Mutating a nanobody against a DUF2577 domain-containing protein

The target was a DUF2577 domain-containing protein from Betaproteobacteria: MESFKLSGQEGLIGTTIQIVIDKEAWLTRNKFEISSDFVGFIPKDALGARGKADEDKYPARGVPVDFDYGIVQSKCDIATRSSGVMRPRDNSGMSKFLKYSNAKIGDVVCITKTGERSFKIALVRR

The starting nanobody, numbered sequentially, was: QVQLQESGGGLVQAGGSLRLSCAASGSTSGIFAMGWYRQAPGKQRELVAHSFSDGYINYADSVKGRFTISRDNAKNTVYLQMNSLKPEDTAVYYCNAQARDRSRKIGDYWGQGTQVTVSS

Predicted starting complex, target first:
Amino acid sequence: MESFKLSGQEGLIGTTIQIVIDKEAWLTRNKFEISSDFVGFIPKDALGARGKADEDKYPARGVPVDFDYGIVQSKCDIATRSSGVMRPRDNSGMSKFLKYSNAKIGDVVCITKTGERSFKIALVRR
Amino acid sequence: QVQLQESGGGLVQAGGSLRLSCAASGSTSGIFAMGWYRQAPGKQRELVAHSFSDGYINYADSVKGRFTISRDNAKNTVYLQMNSLKPEDTAVYYCNAQARDRSRKIGDYWGQGTQVTVSS
């Protein structure tokens, strides 16, 4: 359990969540997803609808947050399914991150909350 | 396991400076981030600064321009230079390391803390 949390919980600045890359589709599509279990980690107003079917639960767009991938920075809202599954809306930043880091199955995407509306994304090798 | 040892805390007058050090020992090869947190009595622990192995550095808004984090990767040591200290900086300062171990688990490792007291 502690292996999935690198710092304190409850949305405090400095908290890190862990996302294990365990799906080949994420690598072929150069995308990762954030489990609905972590919806409390994200500012509520950042959650926007992933598609039109999700607009019953989320506005069409949320208020953007900042993502620092290291090699690229991105400002976007969170594309959210009605189920609560999330991803950063900017596919370009996420794709560059996964490609440049040469992500593989078993690697961990660590997302650290660095401010109220800012996040650092790092890949930690298997 | 990673063990962290802080040093450099103490009593200082407002406007003064202190330099904290944190040395990591043990299974240090998996460390990808080191940083400093602080906790004043009755308050939640808060991030002060992070230093990631890729060179990314983040500061809490309250310390930007006054505090500088630096890192000596060869010694697995992180430093916090604290300038223009204010009474509100009074807290126990904790070193943190984020590391992936040989069992492929990622953990947080914490030092015991060092007291910083800033008198007016």
């Amino acid at each position: 359990m502690e292996s999935f949390k690198l710092s304190g919980q409850e949305g405090l600045i400095g908290t890190t969540i862990q996302i294990v890359i365990d799906k080949e589709a994420w690598l072929t599509r150069n995308k990762f997803e954030i489990s609905s279990d972590f919806v409390g980690f994200i500012p509520k107003d950042a959650l926007g609808a992933r598609g039109k079917a999700d607009e019953d639960k989320y506005p069409a767009r949320g208020v953007p947050v900042d993502f620092d991938y290291g090699i690229v920075q991105s400002k976007c809202d969170i594309a959210t399914r009605s189920s609560g599954v999330m991803r950063p809306r900017d596919n370009s930043g996420m794709s560059k991150f996964l490609k440049y880091s040469n992500a593989k199955i078993g690697d961990v995407v660590c997302i650290t909350k660095t401010g109220e509306r800012s996040f650092k994304i790092a890949l930690v090798r298997r | 396991q990673v063990q962290l040892q802080e040093s450099g805390g103490g009593l200082v007058q407002a406007g003064g400076s202190l330099r904290l050090s944190c040395a990591a020992s043990g299974s240090t090869s998996g460390i990808f981030a080191m940083g400093w947190y602080r906790q004043a009595p009755g308050k939640q622990r808060e991030l002060v600064a992070h230093s990631f192995s890729d060179g990314y550095i983040n500061y809490a808004d309250s310390v930007k321009g006054r505090f500088t984090i630096s890192r000596d990767n060869a010694k697995n040591t992180v430093y916090l230079q604290m300038n223009s200290l204010k009474p509100e900086d009074t807290a126990v300062y904790y070193c943190n390391a984020q590391a992936r171990d040989r069992s492929r688990k990622i953990g947080d490792y914490w030092g015991q803390g060092t007291q910083v007291t800033v008198s007016s």

All structures and binding effects here were computational predictions, not experimental measurements.

The first variant introduced R100→W and R104→Q into the nanobody's CDR3. R100 had hydrogen-bonded to the target backbone at G106, V124 and R125, while R104 lay against the similarly charged target R126. Predicted affinity decreased sharply, and the starting design remained the template. No reliable complex emerged, although tryptophan may have been too bulky here.

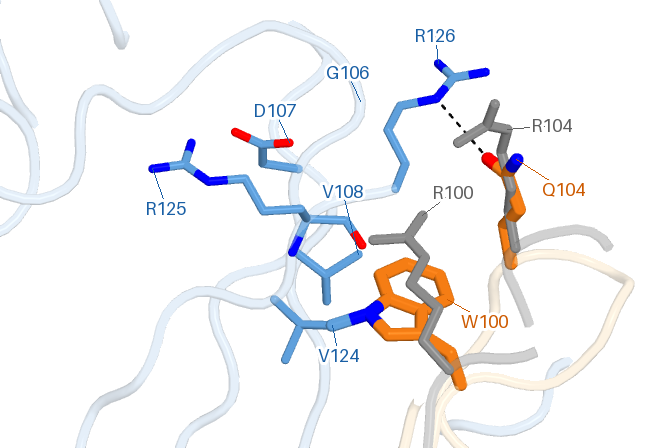
R100→W and R104→Q near target V124, R125 and R126, with old side chains gray, new ones orange and target residues blue. In every panel, a dashed line is a polar contact in that particular model; the discussion ignores those that don't recur across predictions.

Next came F52→W in CDR2 and Q98→E in CDR3. F52 had rested on target T112 and K120, and Q98 had hydrogen-bonded to target T16. The variant ranked far lower, with no dependable binding mode. A larger ring or a partly buried charge could each have been responsible.

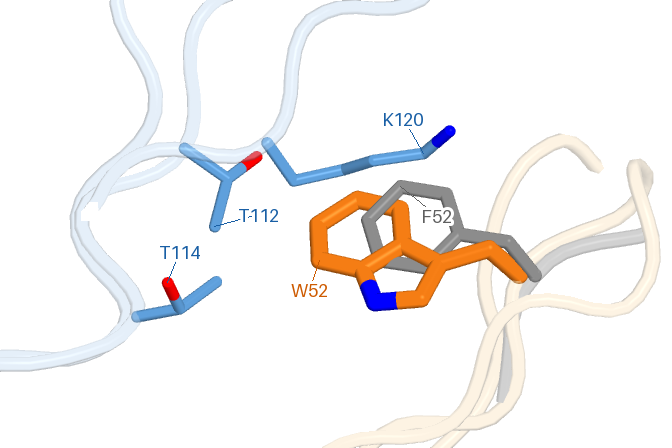
F52→W overlaid on the template's pose, near target T112, T114 and K120.

Y56→F in CDR2 was paired with R100→V. Y56 had leaned on target D68 and K120, and R100 on target V124 through R126. This pair was predicted to be strongly beneficial and became the template. In a shifted pose, F56 added target T114, while V100 settled against target V108 and V124. A compact hydrophobic residue plausibly suited those valines better than arginine, though neither mutation was tested alone.

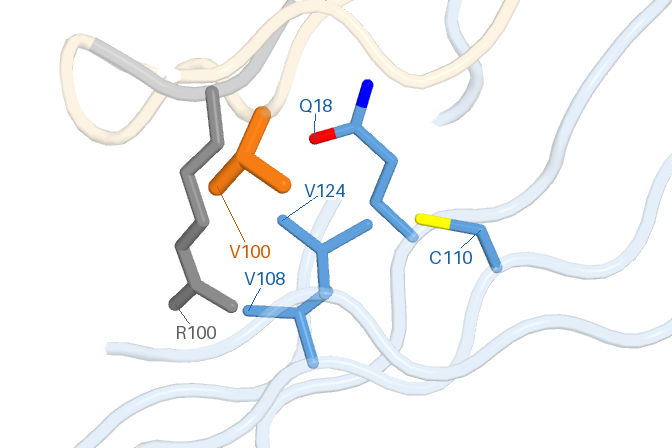
R100→V near target V108, C110 and V124, with the old binder overlaid on the new pose.

Another variant combined D54→H and F56→M in CDR2 with G107→F in CDR3. D54 had formed a salt bridge with target K120, F56 had sat alongside it, and G107 had only grazed target Q18. Predicted affinity fell steeply, and the binder could not be placed reliably. Histidine lacks aspartate's negative charge, so losing the salt bridge was one possible cause.

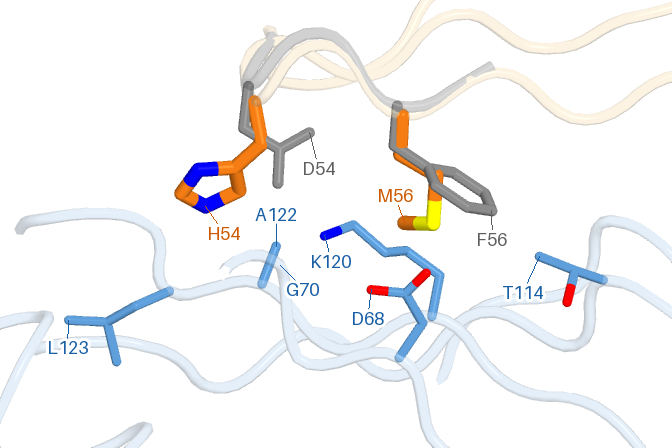
D54→H and F56→M overlaid on the template's pose, near target D68, T114 and K120.

D54→P, F56→L and N58→G altered the same CDR2 stretch, where D54 and F56 met target K120 and N58 hydrogen-bonded to the backbone of target T114. The combination ranked much lower and yielded no trustworthy pose. It removed a charge, a ring and a hydrogen-bonding group together, and proline and glycine may also have disturbed the loop.

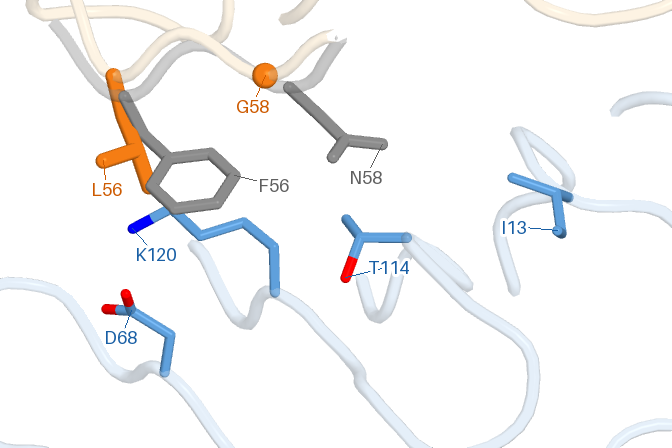
F56→L and N58→G overlaid on the template's pose, near target D68, T114 and K120.

F52→Y came with the CDR3 mutations D101→S and D108→E. F52 had touched target T112 and K120, D101's backbone had bonded to target Q18, and D108 had hydrogen-bonded to target S7. The set was predicted to be strongly deleterious. The binder shifted, with Y52 trading K120 for a bond to target G14, S101 losing steady contact and E108 merely brushing the target. Binder F32 also left target C110 and V124, suggesting that hydrophobic coverage suffered.

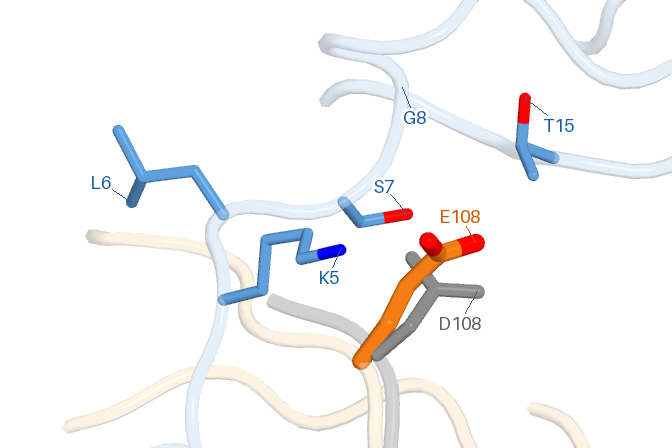
D108→E near target L6, S7 and T15, with the old binder overlaid on the new pose.

F32→V in CDR1 accompanied R102→D in CDR3. F32 had covered target T16, C110 and V124, whereas R102 had scarcely reached target F4. Predicted affinity increased, making this the new template. As the pose moved, V32 kept only V124, D102 formed a salt bridge with target R126, and binder R104 gained target G106 and V108. The charge reversal probably suited R126, but the smaller residue at 32 may also have allowed the shift.

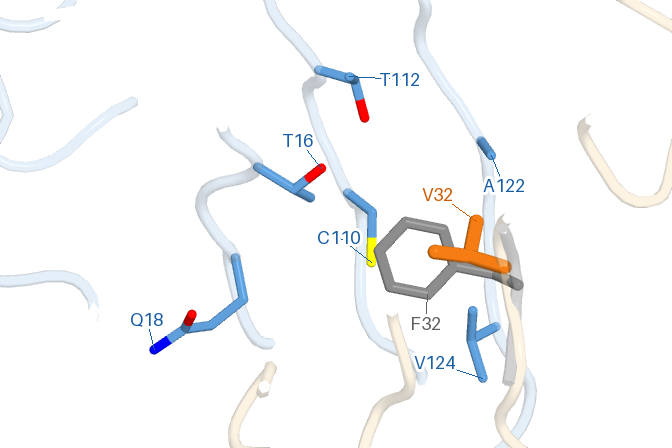
F32→V near target T16, C110 and V124.

I106→T and G107→V changed neighboring CDR3 residues. I106 had lain along target T16, I17 and Q18, while G107 had no lasting contact. The variant ranked far below the template. In an altered pose, T106 touched and hydrogen-bonded to T16 alone, and V107 found no partner. The polar bond perhaps failed to replace isoleucine's broader contact, or valine restricted the loop.

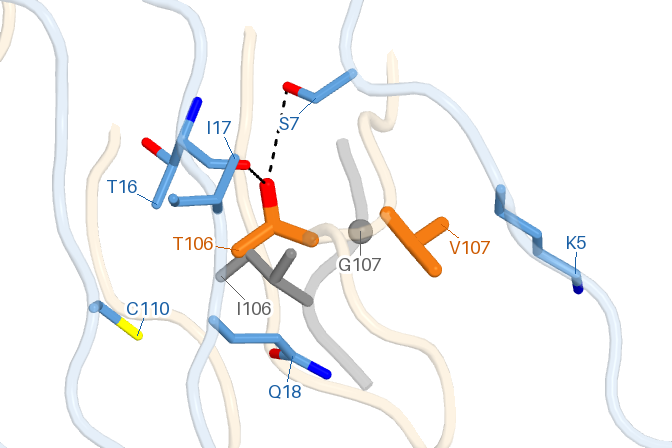
I106→T and G107→V near target T16, I17 and Q18.

The reversion V32→F was tried with D108→E. V32 had touched target V124, and D108 by now had no steady partner. A large decrease in affinity was predicted. F32 regained target C110 and E108 remained unengaged, but binder V100 and R104 both lost target V108. The ring may have hindered CDR3 seating, although glutamate had now appeared in two lower-ranked variants.

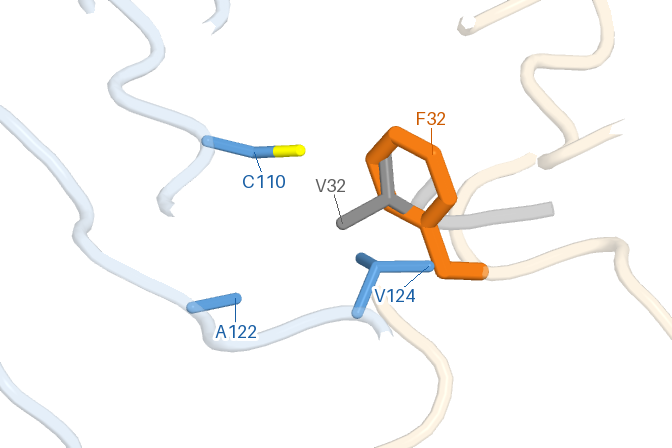
V32→F near target C110, A122 and V124.

S53→I in CDR2 joined R104→G and I106→T. S53 had no stable contact, R104 had spanned target V20, G106, V108 and R126, and I106 had followed target T16 through Q18. Together they were predicted to be highly deleterious. The complex was too uncertain to reveal which mutation mattered.

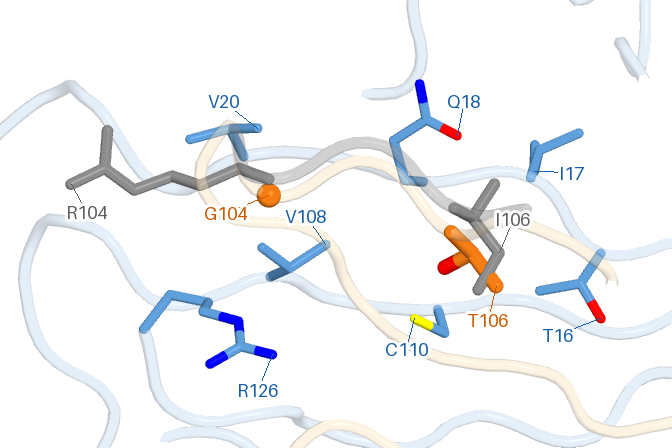
I106→T and R104→G overlaid on the template's pose, near target T16, Q18, V108 and R126.

F56→D, N58→L and I106→V replaced residues that had touched, respectively, target D68 and K120, target T114, and target T16 through Q18. Predicted affinity dropped substantially. D56 made a salt bridge with K120, L58 touched T114 without the hydrogen bond, and V106 moved toward target S7. The shifted binder also lost F52's contact with K120 and V32's with target V124, so the new charge pair apparently could not compensate.

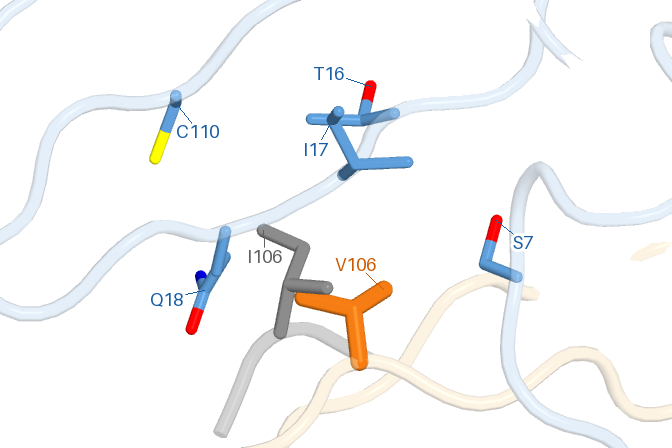
I106→V near target S7, T16 and Q18.

S53→I and I106→T were then tested without the mutation at 104, replacing the unengaged serine and the isoleucine along target T16 through Q18. This variant also ranked far lower and lacked a credible pose. Keeping binder R104 was therefore not enough to rescue the pair.

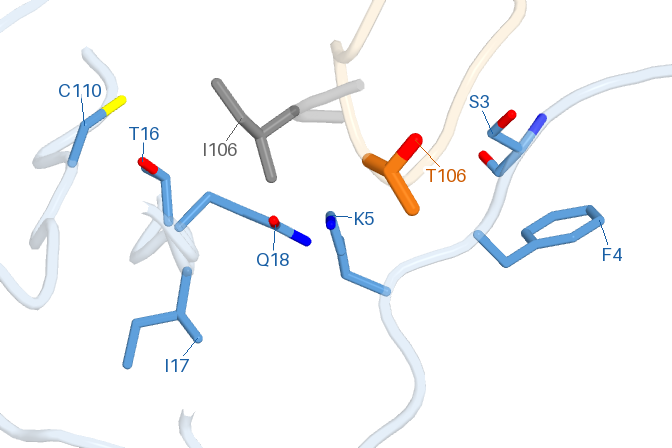
I106→T overlaid on the template's pose, near target T16, I17 and Q18.

A33→V in CDR1 was combined with R104→G and I106→T. A33 had made no persistent contact, unlike R104 around target V108 and I106 around target I17. The predicted effect was strongly deleterious. V33 stayed clear of the target, G104 only skimmed it, and T106 touched target T16 and hydrogen-bonded to target Q18 but lost I17. Either shortened CDR3 side chain might have cost useful contact.

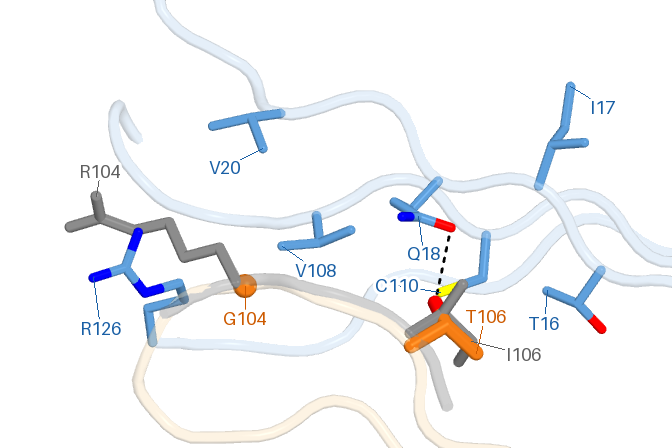
R104→G and I106→T near target T16, Q18, V108 and R126.

R104→G and I106→T were also tried by themselves, replacing the side chains that had met target V108 and target T16 through Q18. Predicted affinity again decreased greatly, this time without a reliable pose. The comparison hinted that V33 had helped the previous variant settle, though the contacts did not show how.

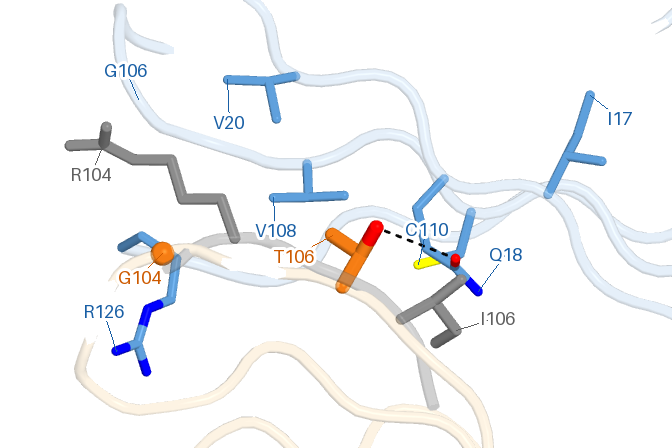
I106→T and R104→G near target I17, Q18, V108 and R126.

Another combination was A33→V, R104→G and D108→A. Of the old residues, only R104 had steady contacts, with target V20, G106, V108 and R126. This variant ranked higher and became the template. The new residues hardly touched the target, but binder V32 gained target C110, and framework Y37 and R45 gained target L6 and F4. Removing bulk and charge may have let the framework approach. Glycine at 104 was evidently tolerable here, pointing to I106→T as a likely earlier liability, although D108→A could also have made the difference.

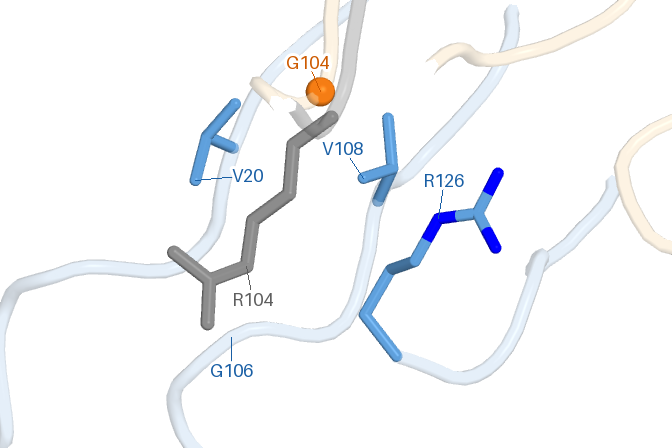
R104→G near target V20, V108 and R126.

V32→L was paired with Q98→N. V32 had touched target C110 and V124, while Q98 had contacted target L6 and hydrogen-bonded to target G14 and T16. Both together were predicted to be strongly deleterious. L32 kept only C110 and N98 only a bond to T16, while framework Y37 and W110 lost target L6 and F4, respectively. Asparagine was probably too short, and leucine may have been too large.

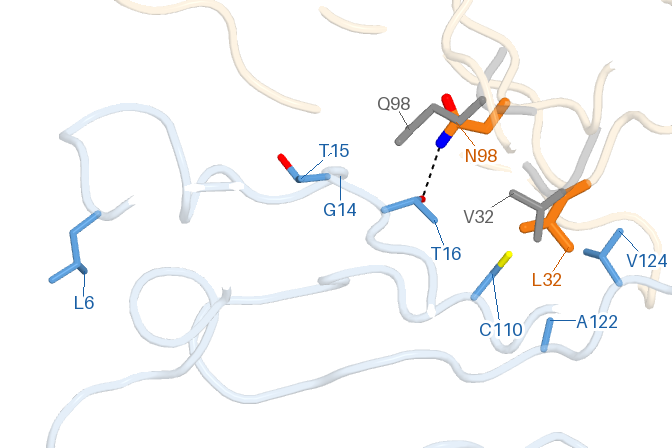
Q98→N and V32→L near target G14, T16, C110 and V124.

The best design carried F32→V, A33→V, Y56→F, R100→V, R102→D, R104→G and D108→A, and ranked far higher than the start, with a confidently predicted interface: QVQLQESGGGLVQAGGSLRLSCAASGSTSGIVVMGWYRQAPGKQRELVAHSFSDGFINYADSVKGRFTISRDNAKNTVYLQMNSLKPEDTAVYYCNAQAVDDSGKIGAYWGQGTQVTVSS

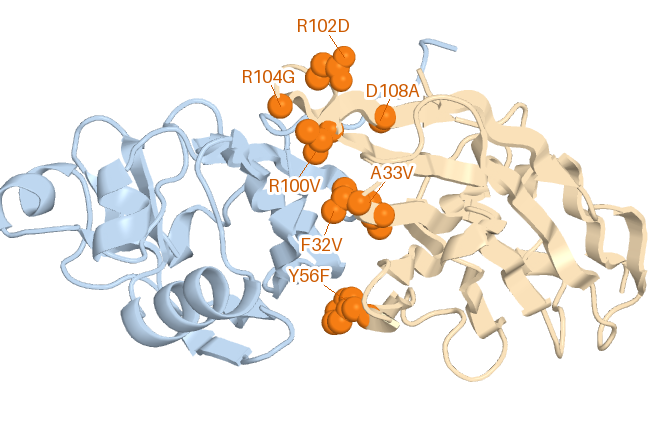
The final complex, with the target pale blue, the binder pale orange and side chains differing from the start as orange spheres.

Overall, the predictions favored compact hydrophobic residues, binder V32 and V100, over target V108, C110 and V124. Around target T112, T114 and K120, they favored phenylalanines at binder 52 and 56, D54 for its salt bridge and N58 for its backbone bond. Binder Q98 and I106 suited the target stretch from G14 to Q18, while framework Y37, R45 and W110 covered target F4 and L6. Small, uncharged residues were acceptable at binder 104 and 108, and D102 was retained although its salt bridge did not persist.

The predictions disfavored larger residues at binder 32 and 52, tryptophan at 100, shorter residues at 98 and 106, glutamate at 98 or 108, and loss of D54. Because mutations always came in groups, these preferences remained inferences.